The target is UDP-3-O-acyl-N-acetylglucosamine deacetylase from Pseudomonadota.

Target sequence: MIKQRTLKRIVQATGVGLHTGKKVTLTLRPAPANTGVIYRRTDLNPPVDFPADAKSVRDTMLCTCLVNEHDVRISTVEHLNAALAGLGIDNIVIEVNAPEIPIMDGSAAPFVYLLLDAGYRRVELRQEICSH

Starting minibinder: SEERFEEAEALFREMLEVRQEAKETGDRRLIRRLRRLLERLEGYDEFIERIRREDGVRYEIWKYLRKDSTKIIRAAQ

Backbone model:
């Protein structure tokens, strides 16, 4: 029986967008098993989701971004992605009200602290008898 | 050695789990276990230096774990 991890509670932080110089609000939400890591831009109407999978990743000269099938982007995901991977968080919804994750101090450290302070819990991975 | 590094890795992962549970429950056995894990990991100088050089994310996790675990242990005194 393999268990996945998600956040224990919703947490928020604010920071400055590297590219816009504007205040960005970041909201991290628990998510069910098999959700994965989903970034969500809430500054768009309707909001746009970006699964954080390898095929969506684009590296630029200045940052890493996720791109969806409509060429909509969310930028500066590399430090939060690194923190999530380092802590083994499998399921999370990451909302921002801007086209970018706030830069914070330019490292993964603020995100590590935010995630550890929120805590995490295990969610059961249901092993489906799937007919793929 | 790689054997000592693997030992430190296992302690590190255990400390992640124990810290959160000790904090949430206040269980004295978990707090004593957390104290022992902290003391052991602090003695793995080569592991800590290696992650500092090569794995900045894990080093940031270590710094938080050490600080927060110390708070938890002291609050239980």
């Amino acid at each position: 029986m393999i268990k996945q991890r998600t956040l224990k509670r919703i947490v928020q932080a604010t920071g400055v967008g590297l590219h816009t110089g504007k205040k960005v609000t970041l909201t991290l939400r628990p998510a069910p098993a098999n959700t994965g890591v989903i970034y969500r831009r809430t500054d768009l109407n309707p909001p746009v989701d970006f699964p954080a999978d390898a095929k969506s990743v684009r590296d630029t000269m200045l940052c890493t971004c996720l791109v969806n099938e409509h060429d909509v982007r969310i930028s500066t995901v590399e430090h939060l992605n690194a923190a999530l991977a380092g802590l083994g968080i499998d399921n999370i919804v990451i909302e921002v009200n801007a086209p970018e994750i706030p830069i914070m101090d330019g490292s993964a450290a603020p995100f590590v602290y935010l995630l550890l302070d929120a805590g995490y819990r295990r969610v059961e991975l249901r092993q489906e008898i799937c007919s793929h | 050695s790689e054997e000592r590094f693997e030992e430190a890795e296992a302690l590190f992962r255990e400390m992640l789990e124990v810290r959160q549970e000790a904090k949430e429950t206040g269980d004295r056995r978990l707090i004593r276990r957390l104290r022992r894990l902290l003391e052991r990991l602090e003695g793995y100088d080569e592991f800590i230096e290696r992650i500092r050089r090569e794995d900045g994310v894990r080093y940031e996790i270590w710094k938080y774990l050490r600080k927060d675990s110390t708070k938890i242990i002291r609050a239980a005194q």

Every structure and binding outcome here comes from computation rather than experiment.

With R19N+Q20F present, the binder's hold on the target is predicted to loosen. In binder helix 1, R19 and Q20 hydrogen-bond to the backbone of target L116 and Y120, respectively. Both bonds disappear, and although F20 rests against those residues, nonpolar contact apparently cannot compensate. The starting design remains the running best.

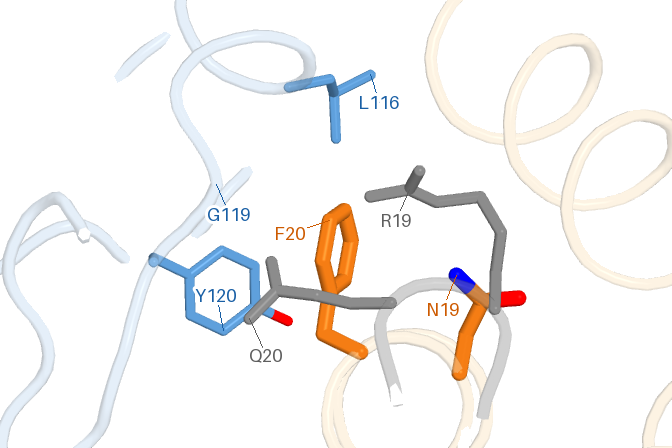
R19N+Q20F beside target L116, G119 and Y120, with old side chains gray, new ones orange and target residues blue. Each close-up shows one of several predicted models, with close polar atoms joined by dashes; the text follows the consensus of the predictions, so the two can differ.

Predicted binding by the Y64F variant trails that of the running best. This helix 4 position lies against target Y113 and L116 with or without its hydroxyl, so the contacts don't explain the drop. Tyrosine stays.

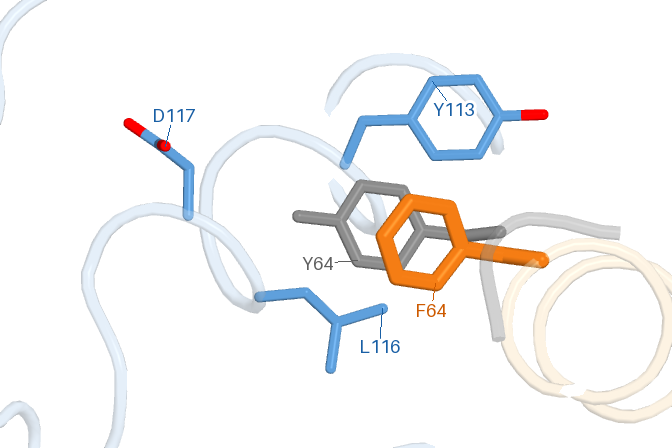
Y64F near target Y113, L116 and D117.

When introduced into this binder, R13E improves modelled binding. The helix 1 arginine has no stable partner, whereas glutamate forms a salt bridge with target R5. Replacing a like charge with an opposite one plausibly outweighs the loss of the backbone hydrogen bond between binder L16 and target Y120. R13E is carried forward.

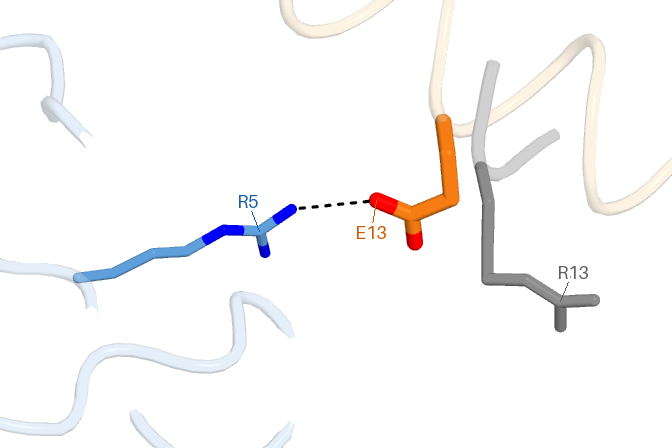
R13E beside target R5.

For the E60A variant, predicted affinity rises relative to the running best. In helix 4, E60 touches target A109 and hydrogen-bonds to Y113. Alanine gives up that bond but nestles among target A109, V112 and Y113, while binder Y64 gains contact with target D117. This largely nonpolar patch seems to prefer a small, uncharged side chain. E60A is kept.

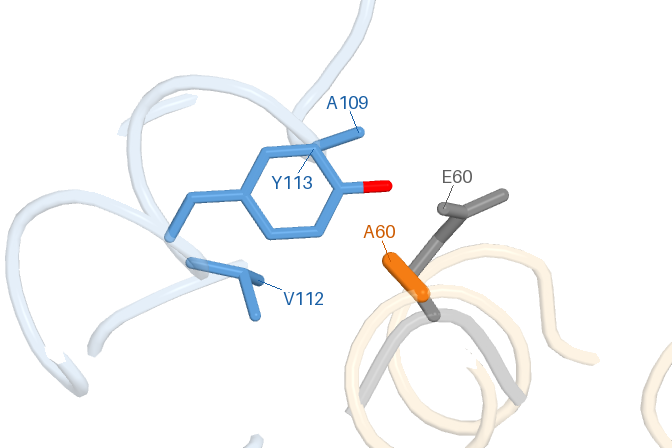
E60A among target A109, V112 and Y113.

Once L16W is present, the binder's hold is expected to loosen sharply. The helix 1 leucine only grazes target L87, L116 and Y120, and tryptophan presses against them. However, binder E17 loses its salt bridge to target R5, and binder Y64 loses target D117. The bulky ring may shift the binder, at a cost that a new hydrogen bond from binder R58 to the target G86 backbone doesn't repay. L16W is dropped.

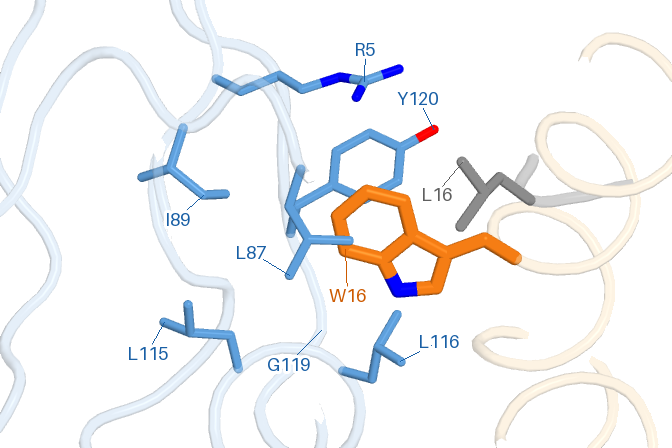
L16W with nearby target residues, including R5, L87, L116 and Y120.

Computed binding by the Y64F variant, now on the R13E+E60A background, falls far behind the running best. Here binder Y64 also touches and hydrogen-bonds to target D117. Phenylalanine keeps only target Y113 and L116, suggesting that the hydroxyl matters in this setting. Y64 is retained.

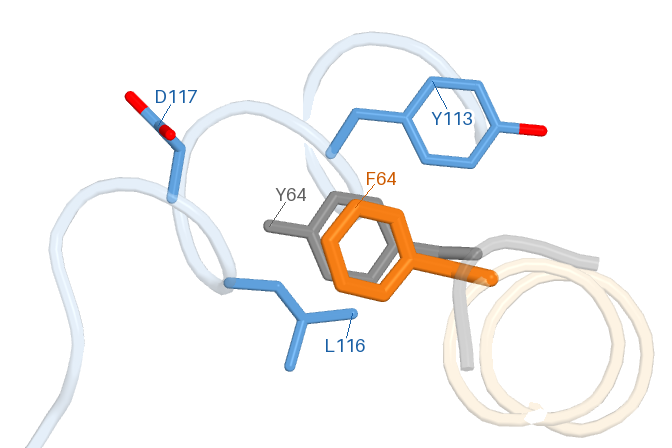
Y64F alongside target Y113, L116 and D117.

Introducing E17Q+A60Y greatly impairs predicted binding. In helix 1, neutral Q17 gives up the salt bridges to target R5 and R122. In helix 4, Y60 reaches target S107 and A108 but leaves Y113. Lost charge, added bulk or both could be responsible, and neither mutation is kept.

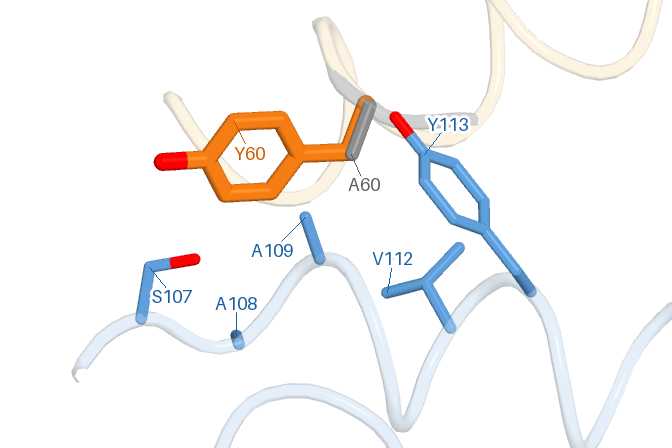
A60Y near target S107, A108, A109, V112 and Y113.

For the Y64N variant, modelled affinity falls steeply, and the running best stands. Asparagine is probably too short and polar to replace a ring lying against target Y113, L116 and D117. This variant cannot be placed reliably on the target, though, so its contacts are unknown.

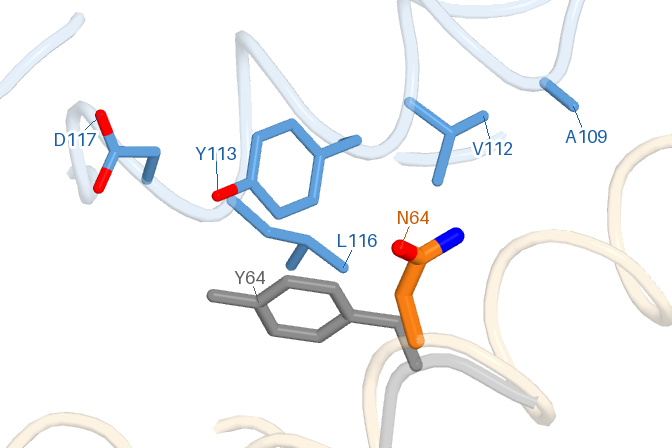
Y64N with target residues including Y113, L116 and D117.

Provided E17D is present, the binder's hold is predicted to tighten. Aspartate preserves the salt bridges to target R5 and R122, and binder L16 regains its backbone hydrogen bond to target Y120. The shorter acid may let helix 1 settle more comfortably without sacrificing charge pairing. E17D joins the running best.

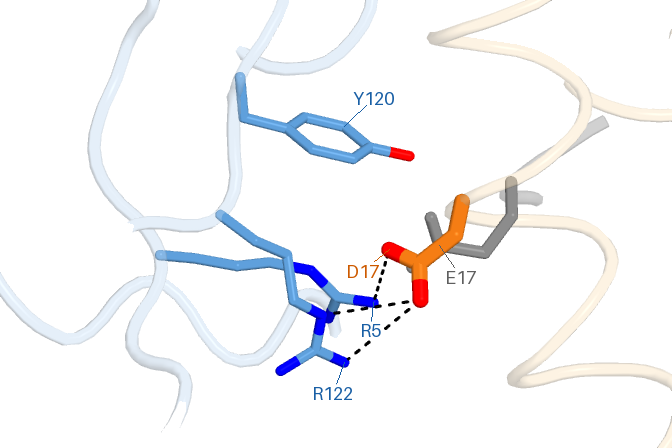
E17D beside target R5, Y120 and R122.

Binding by the K63Y variant is computed to trail that of the running best. The helix 4 lysine only brushes target Y113, while tyrosine makes fuller contact with it. That gain doesn't account for the decline, and K63 stays.

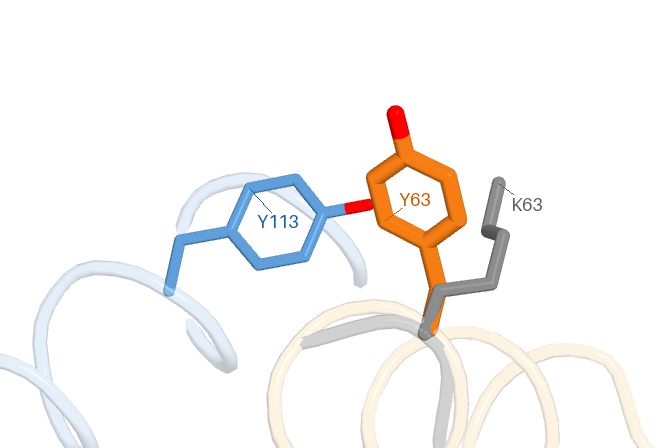
K63Y next to target Y113.

When introduced into helix 1, E24L impairs modelled binding. Glutamate lies along target K8 and forms a salt bridge with it, whereas leucine scarcely reaches it. Binder A60 and Y64 also lose contact with target Y113 and D117, respectively, so the charge pair may help position the whole binder. E24 is retained.

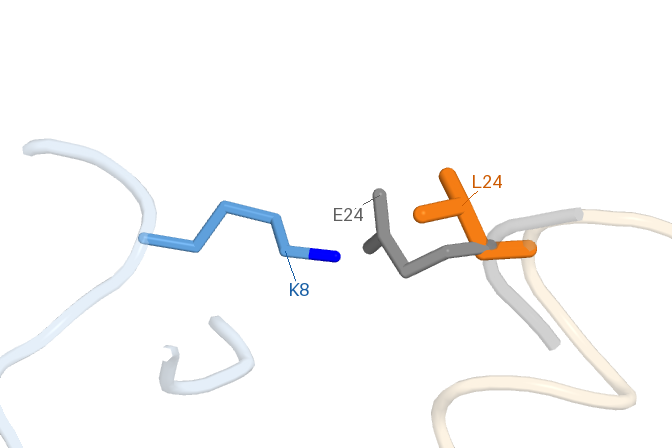
E24L beside target K8.

For the L16I+Q20M variant, predicted affinity falls below that of the running best. Binder I16 touches target Y120, and M20 still lies against target G119 and Y120, but both positions lose their backbone-mediated hydrogen bonds with Y120. That is a plausible cause, though the mutations' effects can't be separated. Both are discarded.

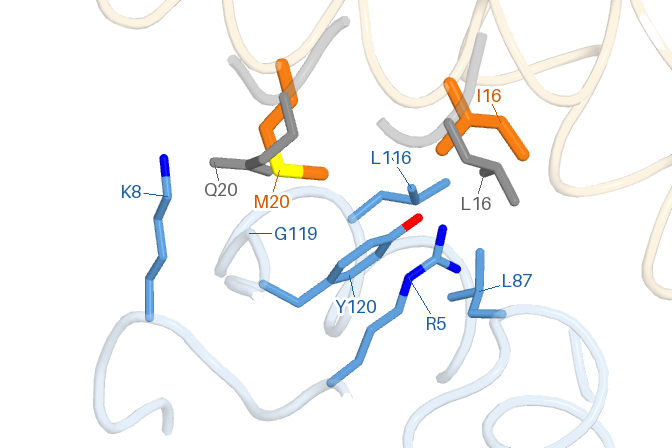
L16I+Q20M with target residues including R5, G119 and Y120.

With the reversion E13R, the binder's hold is expected to loosen greatly. Binder E13 only skims target R5 in the current structure, and arginine finds no lasting partner, so direct contacts hardly explain the size of the effect. Repulsion near target R5 would fit both directions of this swap. Glutamate stays.

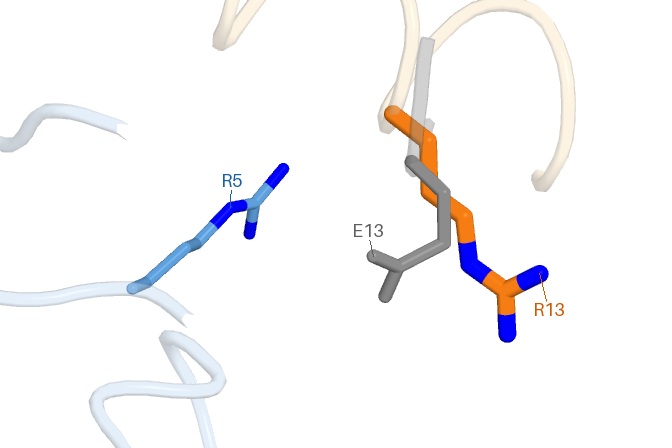
E13R near target R5.

Predicted binding by the F12L+L16M variant surpasses that of the running best. Binder position 12 has no consistent target contact before or after. M16 trades contact with target R5 for L87 and Y120 while keeping the backbone hydrogen bond, and binder D17 gains hydrogen bonding to target Y120. Binder Q20 and I61 give up some packing. Flexible methionine may fit this surface better, but an indirect contribution from F12L can't be excluded. Both are carried forward.

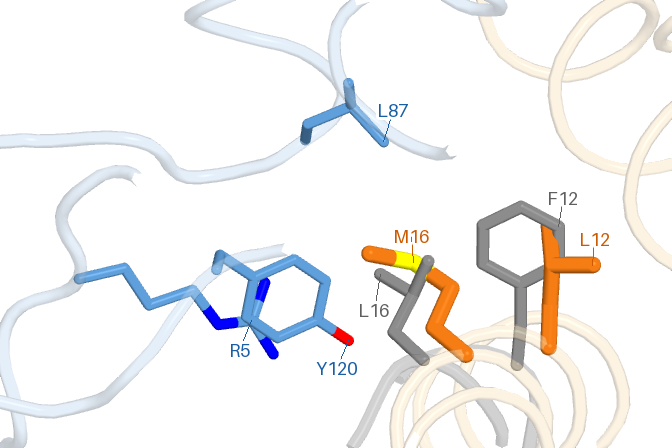
F12L+L16M with target R5, L87 and Y120.

Introducing A60M impairs computed binding. Methionine reaches target A108 but leaves Y113, as tyrosine does here, and hydrogen bonds from binder M16 to target Y120 and from binder Y64 to target D117 disappear. This again suggests limited room, and alanine stays.

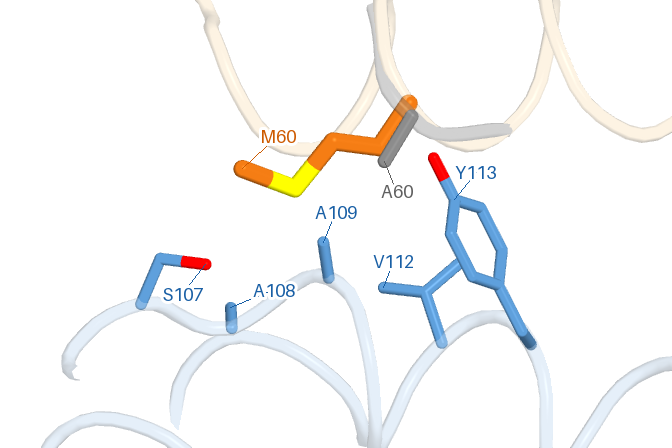
A60M among target S107, A108, A109, V112 and Y113.

For the Y64F variant on this background, predicted affinity stays about level. Phenylalanine cannot hydrogen-bond to target D117 but now stays in contact with it, as well as with Y113 and L116. Binder M16 loses its backbone bond to target Y120. The hydroxyl's value seems to depend on the surrounding sequence, and the running best keeps Y64.

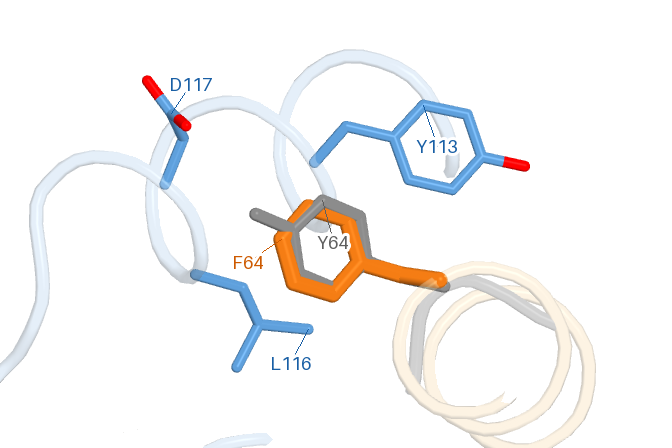
Y64F beside target Y113, L116 and D117.

The overall best design is F12L+R13E+L16M+E17D+E60A. It has a confidently modelled interface and is predicted to bind far better than the start.

Final sequence: SEERFEEAEALLEEMMDVRQEAKETGDRRLIRRLRRLLERLEGYDEFIERIRREDGVRYAIWKYLRKDSTKIIRAAQ

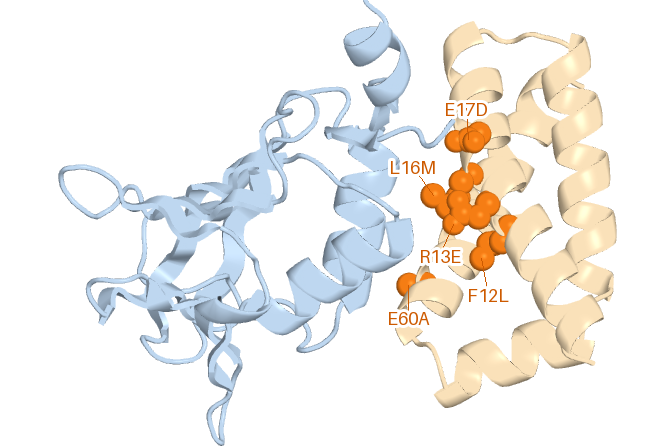
The whole final complex, with the target pale blue, the binder pale orange and side chains that differ from the start as orange spheres.

Against this target, the predictions favor acidic side chains along binder helix 1: E13 facing target R5, D17 pairing with target R5 and R122, and E24 pairing with target K8. They also favor keeping binder R19 and Q20 as hydrogen-bond partners for the target backbone at L116 and Y120. Methionine at binder position 16, tested only together with F12L, appears to suit target L87 and Y120.

On helix 4, the predictions favor a small residue at position 60 against target A109, V112 and Y113, and an aromatic ring at 64 against target Y113 and L116, with tyrosine more dependable than phenylalanine. Binder V57 and I61 supply further nonpolar contact, though neither is varied here. The changes to avoid, by these predictions, are arginine at binder position 13, tryptophan at 16, long or bulky side chains at 60, tyrosine at 63, asparagine at 64, and trading helix 1's salt bridges or hydrogen bonds for nonpolar surface.